The surface this nanobody covers is a patch of helix, strand and loop on DNA polymerase III subunit beta from Gammaproteobacteria. Everything described here, structures and outcomes alike, comes from a structure prediction model and has not been tested in the laboratory.

The target's sequence is MNSSLSVNDLSSFFAARQHVLAALLFGSFATGRANMQSDLDIAVIPDNPLSANQTMALVRDLAMQFGRPVDVIDLAVQHGPVASEALTRGRLVYCADPVAYAERLRRMVYDQEDFVSVLRKADQMVIQRWLKTS

The nanobody starts as QVQLQESGGGLVQAGGSLRLSCAASGNIFLVLPMGWYRQAPGKEREFVASINLFGYTDYADSVKGRFTISRDNAKNTVYLQMNSLKPEDTAVYYCAVEVLGFSGPNPIETYWGQGTQVTVSS

Here is the predicted structure of the unmutated complex.
């Protein structure tokens, strides 16, 4: 086993950070091709777009804990090919808000039957959450 | 409280084919990756194939070209079509799925099937 990365450690890392609603591992670690020199590629879905300081703090804290260079992509603002790669080929390692995750998938404009049914359920859950809290 | 229903195992002659199925039901928001593992007597459980929500597949080198994984997302069901079977493919095959639930601090859980025996005779 060449990887020292633990998905449970990543999940615990993000569970301590309430502004992060979901996190994905992508790149070489997600495809099983990681080695001792590989960067850790992380995509997050935050409750609000990350400031530069918040991004730098995530990069710093992840690099310190996992002992390697880290790239962080903020999926609230990133919409191009790298975001598409993270969402379609990455691995969801933490999720505090399944509806937020489903909504982000919807923004990719995927026309698959499964996504349509998931998006309908997510829309219904947002309405039900609102009704319960109002 | 997710249930997995596996089917399709059995005894087959070398060179033959079998198709495994595994359906997930229960308290499921979304089924993420789905896959198959196998364990022969006296050996460790090994990866066979996986398919993610978007249809990207991965295969162990030992089965590439002979096995095909697919999924039916409307039924939350994964299939493994096993062709050109060899005695070395004899094992208990386990379905594994990663499920995103509706709530909780981290509602991602992995569920394993009970296993189905595949026996390939020479």
């Amino acid at each position: 086993m060449n990887s020292s990365l633990s998905v449970n450690d990543l999940s615990s890392f993000f569970a301590a950070r309430q502004h992060v609603l979901a996190a994905l591992l992508f790149g070489s670690f997600a495809t099983g091709r990681a080695n001792m020199q590989s960067d850790l590629d992380i995509a997050v879905i935050p409750d609000n777009p990350l400031s530069a300081n918040q991004t730098m703090a995530l990069v710093r804290d992840l690099a310190m804990q996992f002992g390697r260079p880290v790239d962080v992509i903020d999926l609230a603002v990133q919409h191009g090919p790298v975001a598409s790669e993270a969402l379609t080929r990455g691995r969801l390692v933490y999720c505090a808000d399944p509806v937020a995750y489903a909504e982000r998938l919807r923004r990719m404009v995927y026309d698959q039957e499964d996504f349509v049914s998931v998006l309908r359920k997510a829309d219904q859950m947002v309405i039900q959450r609102w009704l319960k809290t109002s | 409280q997710v249930q997995l229903q596996e089917s399709g195992g059995g005894l087959v002659q070398a060179g033959g084919s079998l198709r495994l199925s595994c359906a997930a039901s229960g308290n499921i928001f979304l089924v993420l990756p789905m896959g198959w593992y196998r364990q022969a007597p006296g050996k460790e459980r090994e990866f066979v194939a996986s398919i993610n929500l978007f249809g990207y597949t991965d295969y162990a080198d030992s089965v590439k070209g002979r096995f095909t994984i697919s999924r039916d997302n409307a039924k939350n069901t994964v299939y493994l079509q096993m062709n050109s079977l060899k005695p070395e493919d004899t094992a208990v095959y386990y379905c594994a799925v990663e499920v995103l639930g509706f709530s909780g601090p981290n509602p991602i859980e992995t569920y394993w099937g009970q296993g189905t025996q595949v026996t390939v005779s020479s």

Numbering runs sequentially along each chain, without an antibody scheme. Mutations are always in the binder, whose three binding loops are CDR1, CDR2 and CDR3. Each new design is made from, and compared with, the best so far, called the working design.

What happens with tyrosine in place of Asn52 in CDR2 and isoleucine in place of Phe102 in CDR3? Predicted affinity falls sharply. Asn52 hydrogen-bonds to the backbone of the target's Thr88, whereas the bulkier tyrosine just grazes the target's Ala30 and Gly90. Binder position 102 hardly meets the target either way, so the lost bond is the likelier cause.

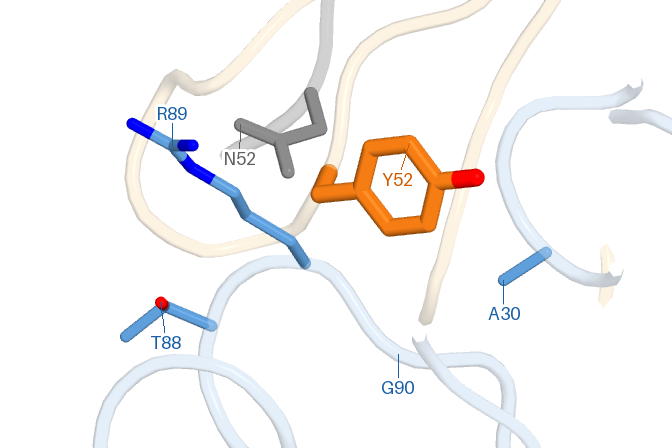
Tyrosine in place of Asn52 near the target's Thr88 and Gly90, with the old side chain gray, the new one orange and target residues blue. Throughout, dashed lines are the polar contacts of just the one model drawn; some don't hold up in repeat predictions, and the text doesn't count them.

How does the binder fare with valine in place of Asn52 and tyrosine in place of Leu53, both in CDR2? It is predicted to bind far worse, and the model cannot place it reliably. Valine has no polar side-chain group to bond with the target's Thr88, which may matter more than replacing a leucine that only brushes the target's Leu105.

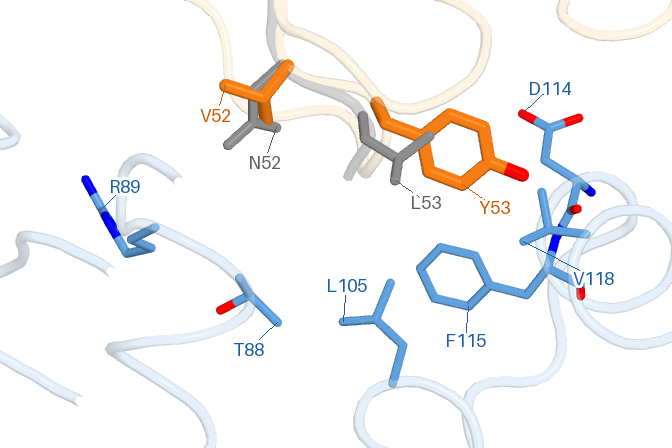
Valine in place of Asn52 and tyrosine in place of Leu53, laid onto the earlier pose near the target's Thr88 and Leu105.

What about methionine in place of Leu30 in CDR1, with phenylalanine in place of Tyr56 in CDR2? Predicted binding is stronger, and this becomes the working design. Leucine scarcely reaches the target's Tyr101, but the longer, flexible methionine settles against the target's Tyr101, Ala102, Leu105 and Trp130. Phe56 keeps tyrosine's contacts with the target's Thr88 and Arg89. The added hydrophobic packing plausibly explains the gain, though neither mutation is tested alone.

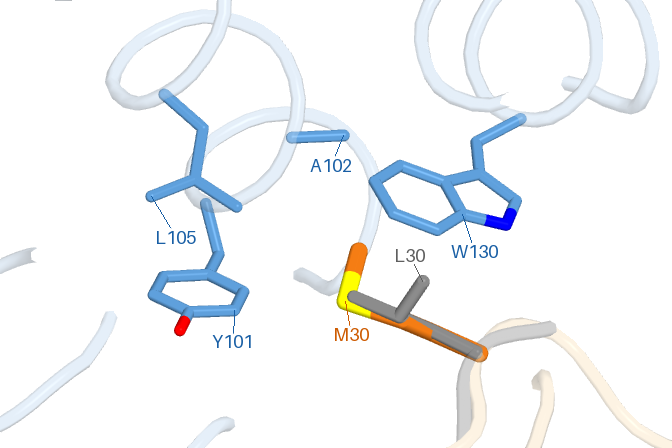
Methionine in place of Leu30 among the target's Tyr101, Ala102, Leu105 and Trp130, with the old binder laid onto the new pose.

What follows from proline in place of Leu32 in CDR1 and threonine in place of Pro105 in CDR3? The design underperforms badly in silico and has no dependable pose. Leu32 rests against the target's Leu92, while the binder's Pro105 skims the target's Tyr94. Adding one proline and removing another could reshape both loops, besides costing the contact between leucines.

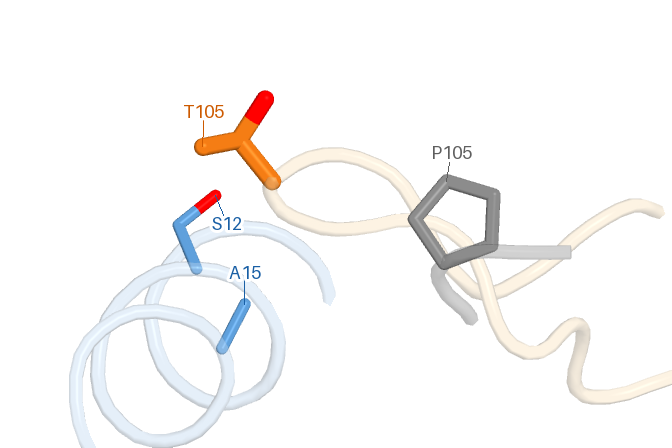
Threonine in place of Pro105, laid onto the earlier pose near the target's Ser12 and Ala15.

How does CDR2 respond to isoleucine in place of Phe54 and valine in place of Phe56? Predicted affinity falls a long way. Phe54 lies against the target's Thr88, Leu105 and Met108; isoleucine keeps Thr88 but trades the others for the target's Phe115. Valine makes only glancing contact with the target's Thr88 and Arg89, and CDR3 loses contacts with the target's Cys95. Branched side chains seem poor substitutes for these broad rings.

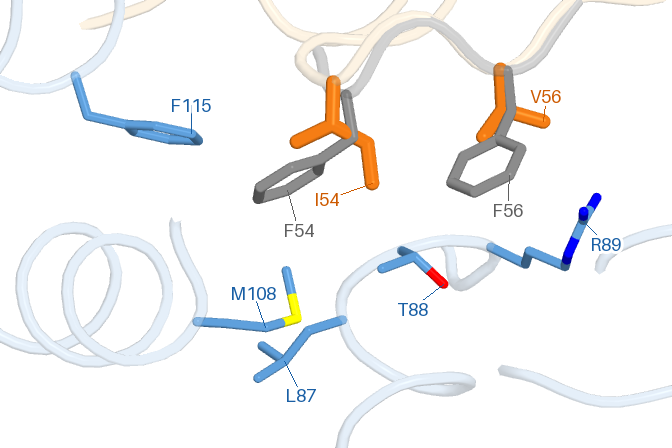
Isoleucine in place of Phe54 and valine in place of Phe56 near the target's Thr88, Arg89 and Phe115, with the old binder laid onto the new pose.

What does glutamine in place of Phe54 do, alongside isoleucine in place of Leu100 in CDR3? Predicted binding is much weaker, with no trustworthy pose. Glutamine brings a polar amide to a largely hydrophobic patch. Isoleucine branches closer to the backbone than leucine and may fit differently against the target's Cys95, Pro98 and Tyr101. Either could be responsible.

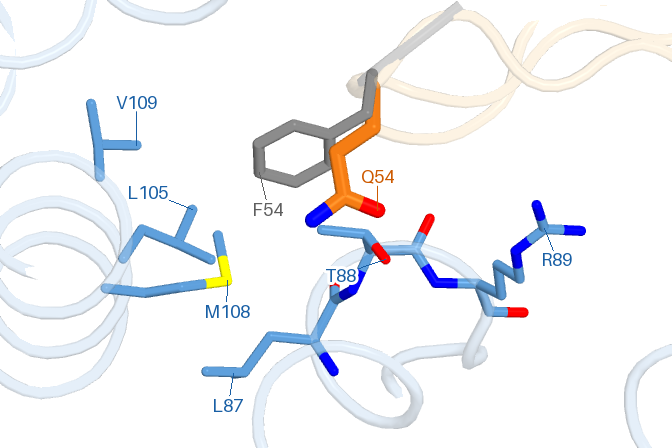
Glutamine in place of Phe54, laid onto the earlier pose near the target's Thr88, Leu105 and Met108.

And isoleucine in place of Met30, with threonine in place of Phe54? This design is predicted to bind much worse, and its placement is uncertain. Both new side chains are shorter, so they probably cannot cover the target helix around Leu105 as methionine and phenylalanine do.

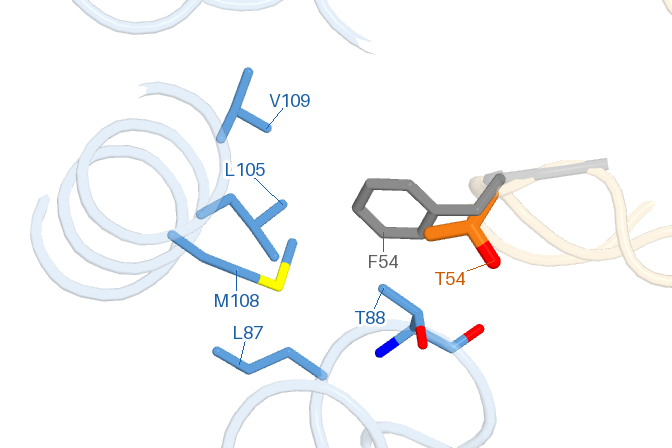
Threonine in place of Phe54, laid onto the earlier pose near the target's Thr88, Leu105 and Met108.

What comes of leucine in place of Phe29 in CDR1 and leucine in place of Asn106 in CDR3? Predicted affinity falls. Leu29 keeps phenylalanine's contacts with the target's Pro98, Val99 and Ala102 but leaves Trp130, its backbone bonding to the target's Arg106 instead. Leu106 lies against the target's Leu92 and Val93, giving up asparagine's hydrogen bonds to the target's Ser11 and Cys95 backbone. The binder shifts, and new packing by its Met30 and Leu53 apparently does not make up the loss.

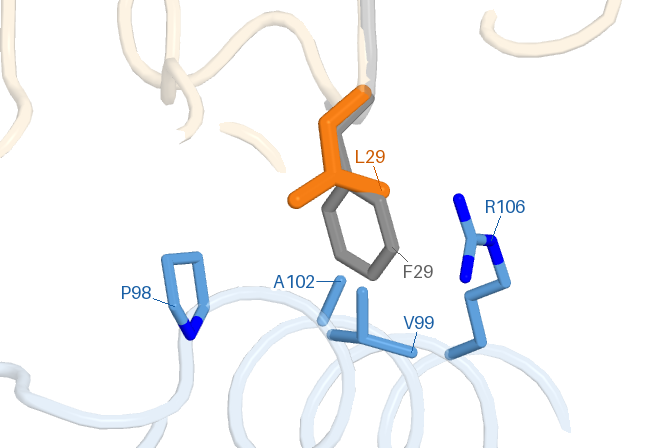
Leucine in place of Phe29 near the target's Pro98, Val99, Ala102 and Arg106, with the old binder laid onto the new pose.

Where do isoleucine in place of Phe29 and leucine in place of Phe56 lead? Predicted binding is far weaker. Ile29 holds on to just the target's Pro98, and Leu56 to just the target's Arg89. As the binder moves, its Met30 leaves the target's Tyr101 and Trp130, and its Leu32 leaves the target's Leu92. The rings may help seat their neighbors.

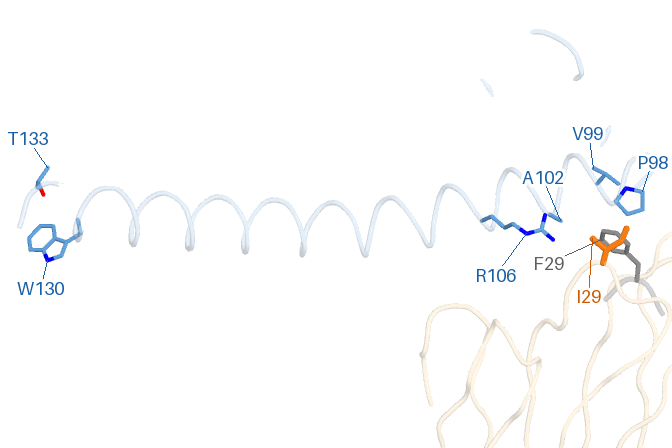
Isoleucine in place of Phe29 near the target's Pro98, Val99 and Trp130.

How does leucine in place of Phe29 fare when paired with glutamine in place of Phe56? The design underperforms by a wide margin in silico. Leu29 again misses the target's Trp130, and polar Gln56 merely grazes the target's Thr88. The pose slips, with the same losses at Met30 and Leu32 of the binder. That pattern accompanies every replacement of Phe29, suggesting that its ring anchors CDR1.

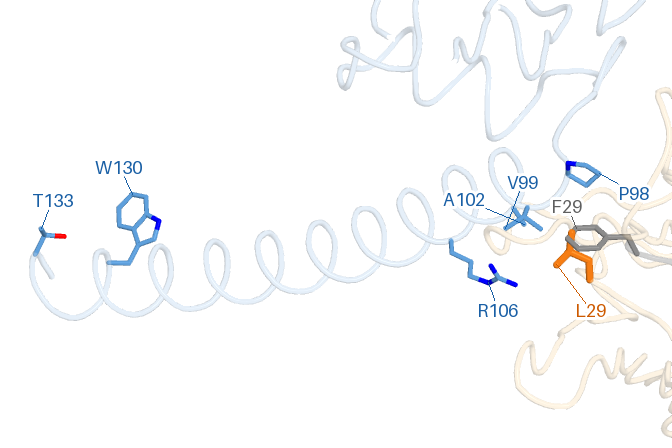
Leucine in place of Phe29 near the target's Pro98, Ala102 and Trp130.

What is the effect of phenylalanine in place of Leu32 and valine in place of Asn52? Predicted affinity falls steeply, and no reliable pose emerges. A ring might crowd the target's Leu92, but valine also removes the hydrogen bond to the target's Thr88, so the effects cannot be separated.

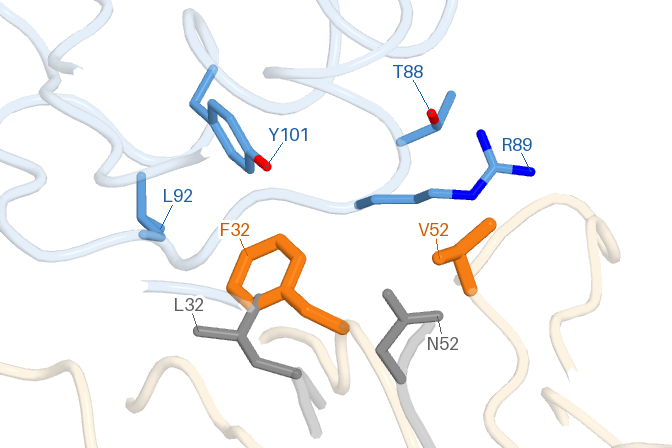
Phenylalanine in place of Leu32 and valine in place of Asn52 near the target's Leu92 and Thr88.

What happens in CDR3 with tyrosine in place of Phe102 and histidine in place of Pro107? The design outperforms the working design in silico and replaces it. Proline only brushes the target's Cys95 and Pro98, and it lacks a backbone NH to donate a hydrogen bond. His107 forms a backbone-to-backbone bond with the target's Cys95, bonds to the target's Ala96 backbone and nestles against Ala96 and Pro98. Tyr102 stays peripheral, near the target's Thr133, so histidine probably contributes more.

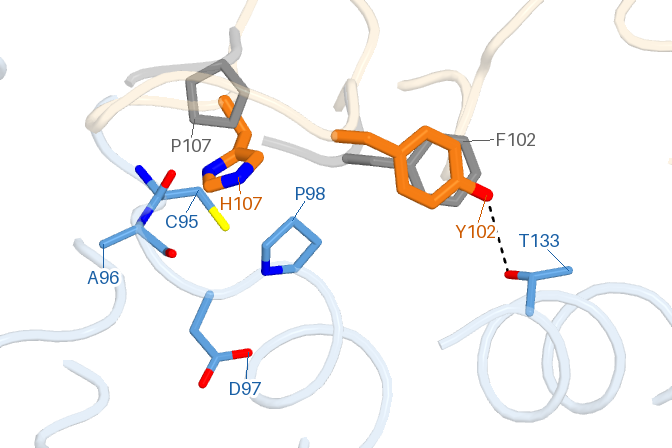
Histidine in place of Pro107 and tyrosine in place of Phe102 near the target's Cys95, Ala96, Pro98 and Thr133.

What about arginine in place of Asn52, with alanine in place of Tyr102? Predicted binding is much weaker. Arginine exchanges the bond to the target's Thr88 for bonds to the backbones of the target's Ala30 and Arg89, and it leans on Arg89. The binder's Ala102 makes no lasting contact, and its Phe29, Met30 and Leu100 each lose some packing. New hydrogen bonds apparently do not compensate, perhaps because the longer side chain seats the binder differently.

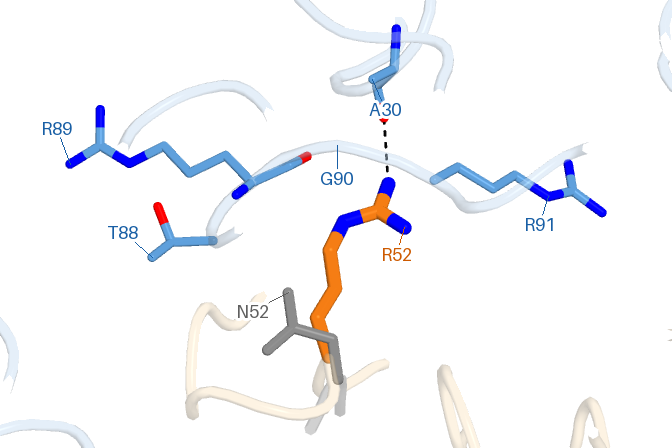
Arginine in place of Asn52 near the target's Ala30, Thr88 and Arg89.

How does CDR3 take histidine in place of Leu100 and tryptophan in place of Tyr102? The design is predicted to bind far worse. Leucine sits among the target's Leu92, Cys95, Pro98 and Tyr101. The more polar histidine instead meets the target's Val93 and Tyr94 and bonds to its Ser11 and Cys95, while Trp102 skims the target's Ala96. The binder shifts, and its Phe29 loses the target's Pro98, Val99 and Ala102, suggesting that leucine helps hold the original arrangement.

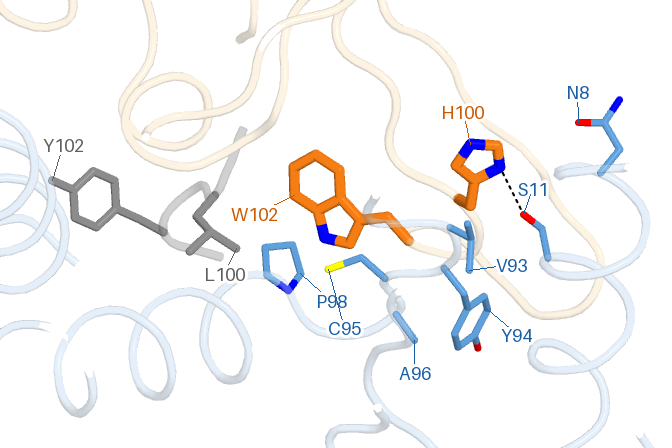
Histidine in place of Leu100 and tryptophan in place of Tyr102 near the target's Ser11, Cys95 and Ala96, with the old binder laid onto the new pose.

What results from proline in place of Tyr102 and phenylalanine in place of Ile108, both in CDR3? Predicted affinity falls sharply. Isoleucine lies along the target strand from Leu92 to Cys95, whereas phenylalanine keeps just Leu92 and reaches the target's Val7. Pro102 has no stable contact, and the shifted binder's Phe29 stops packing against the target's Trp130. The ring may be too bulky, though proline could also distort the loop.

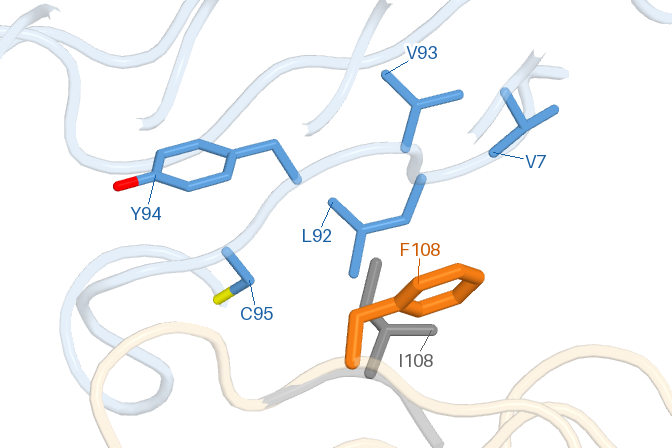
Phenylalanine in place of Ile108 near the target's Val7 and Leu92 through Cys95.

What do leucine in place of Met30 and glycine in place of Asn106 bring? The design underperforms heavily in silico. Of methionine's partners, leucine retains only the target's Tyr101. Glycine has no side chain to reach the target's Ser11 or Tyr94, and asparagine's bond to the target's Cys95 goes too. The pose changes, and the binder's His107 loses its own backbone bond to Cys95, so Asn106 may support its neighbor.

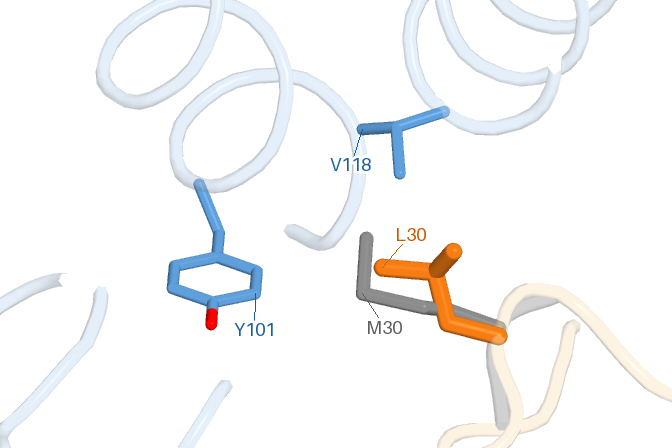
Leucine in place of Met30 near the target's Tyr101 and Val118, with the old binder laid onto the new pose.

How does the binder do with aspartate in place of Gly101 and tryptophan in place of Ile108, both in CDR3? Predicted binding is far weaker. Tryptophan touches the target's Val7, Leu92 and Val93 but gives up Tyr94 and Cys95. The binder moves, loosening CDR1 from the target's Trp130 and Leu105, which again suggests excess bulk. Aspartate, like glycine, just grazes the target's Pro98, leaving its role unexplained.

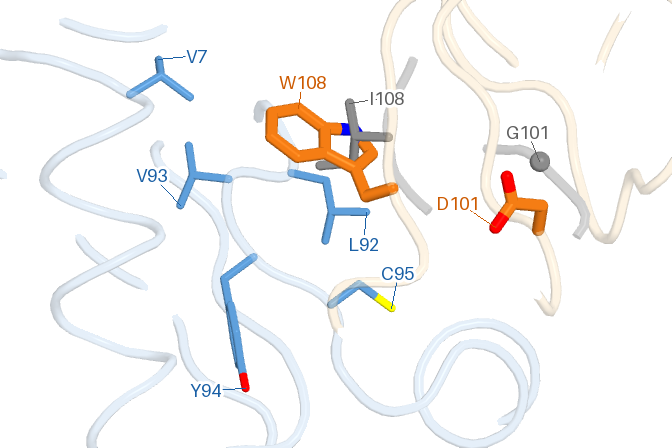
Tryptophan in place of Ile108 and aspartate in place of Gly101, with the target's Val7 and Leu92 through Cys95.

And glutamate in place of Phe54, with tyrosine in place of Phe56? Predicted affinity falls greatly, and the model settles on no convincing pose. Tyrosine already fits against the target's Thr88 and Arg89 in the starting design, so the likelier problem is a charge beside the target's hydrophobic Leu105 and Met108.

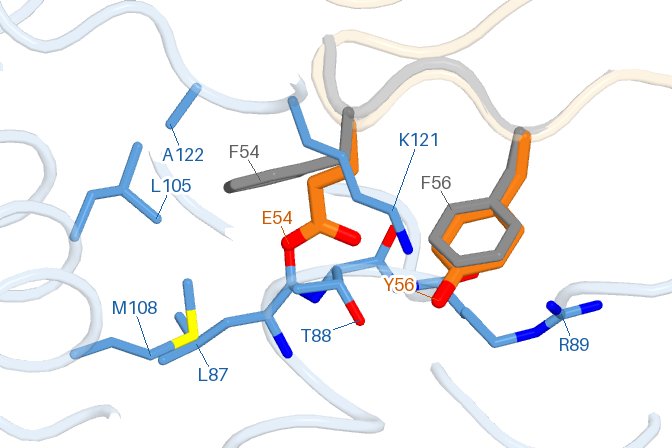
Glutamate in place of Phe54 and tyrosine in place of Phe56, laid onto the earlier pose near the target's Thr88, Arg89, Leu105 and Met108.

The best design overall carries Met30, Phe56, Tyr102 and His107. It is predicted to bind far better than the starting nanobody, with a confidently modelled interface.

Its sequence is QVQLQESGGGLVQAGGSLRLSCAASGNIFMVLPMGWYRQAPGKEREFVASINLFGFTDYADSVKGRFTISRDNAKNTVYLQMNSLKPEDTAVYYCAVEVLGYSGPNHIETYWGQGTQVTVSS

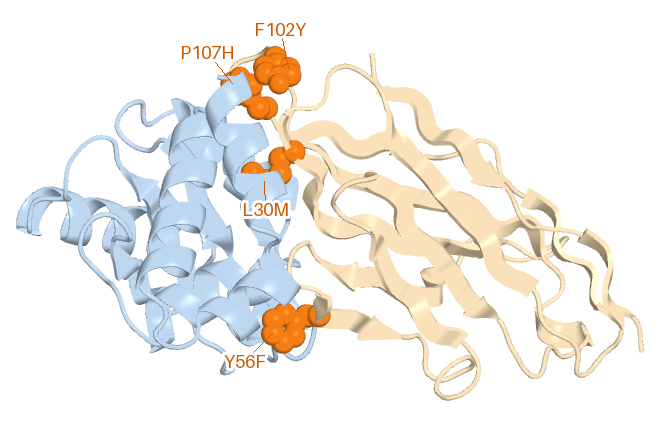
The whole final complex, with the target pale blue, the binder pale orange and side chains that differ from the start as orange spheres.

Against this target, the predictions favor hydrophobic side chains of particular shapes over the helices. The binder's Phe29 and Met30 cover the target's Pro98 to Leu105 and Trp130, its Phe54 covers the target's Thr88, Leu105 and Met108, and an aromatic ring at binder position 56 lies against the target's Thr88 and Arg89. Along the target strand from Leu92 to Cys95, they favor medium-sized aliphatic residues, the binder's Leu32, Leu100 and Ile108.

The favored polar contacts mostly engage the target's backbone: the binder's Asn52 with Thr88, its Asn106 with Cys95, and its His107 with Cys95 and Ala96. The binder's Glu98 also forms a salt bridge with the target's Arg91, though no mutation tests it.

Because mutations come in pairs, individual preferences remain inferences. Within that limit, the predictions argue against losing the binder's rings at 29, 54 and 56, shortening Met30, replacing either asparagine, putting polar groups at 54 or 100, or enlarging Ile108.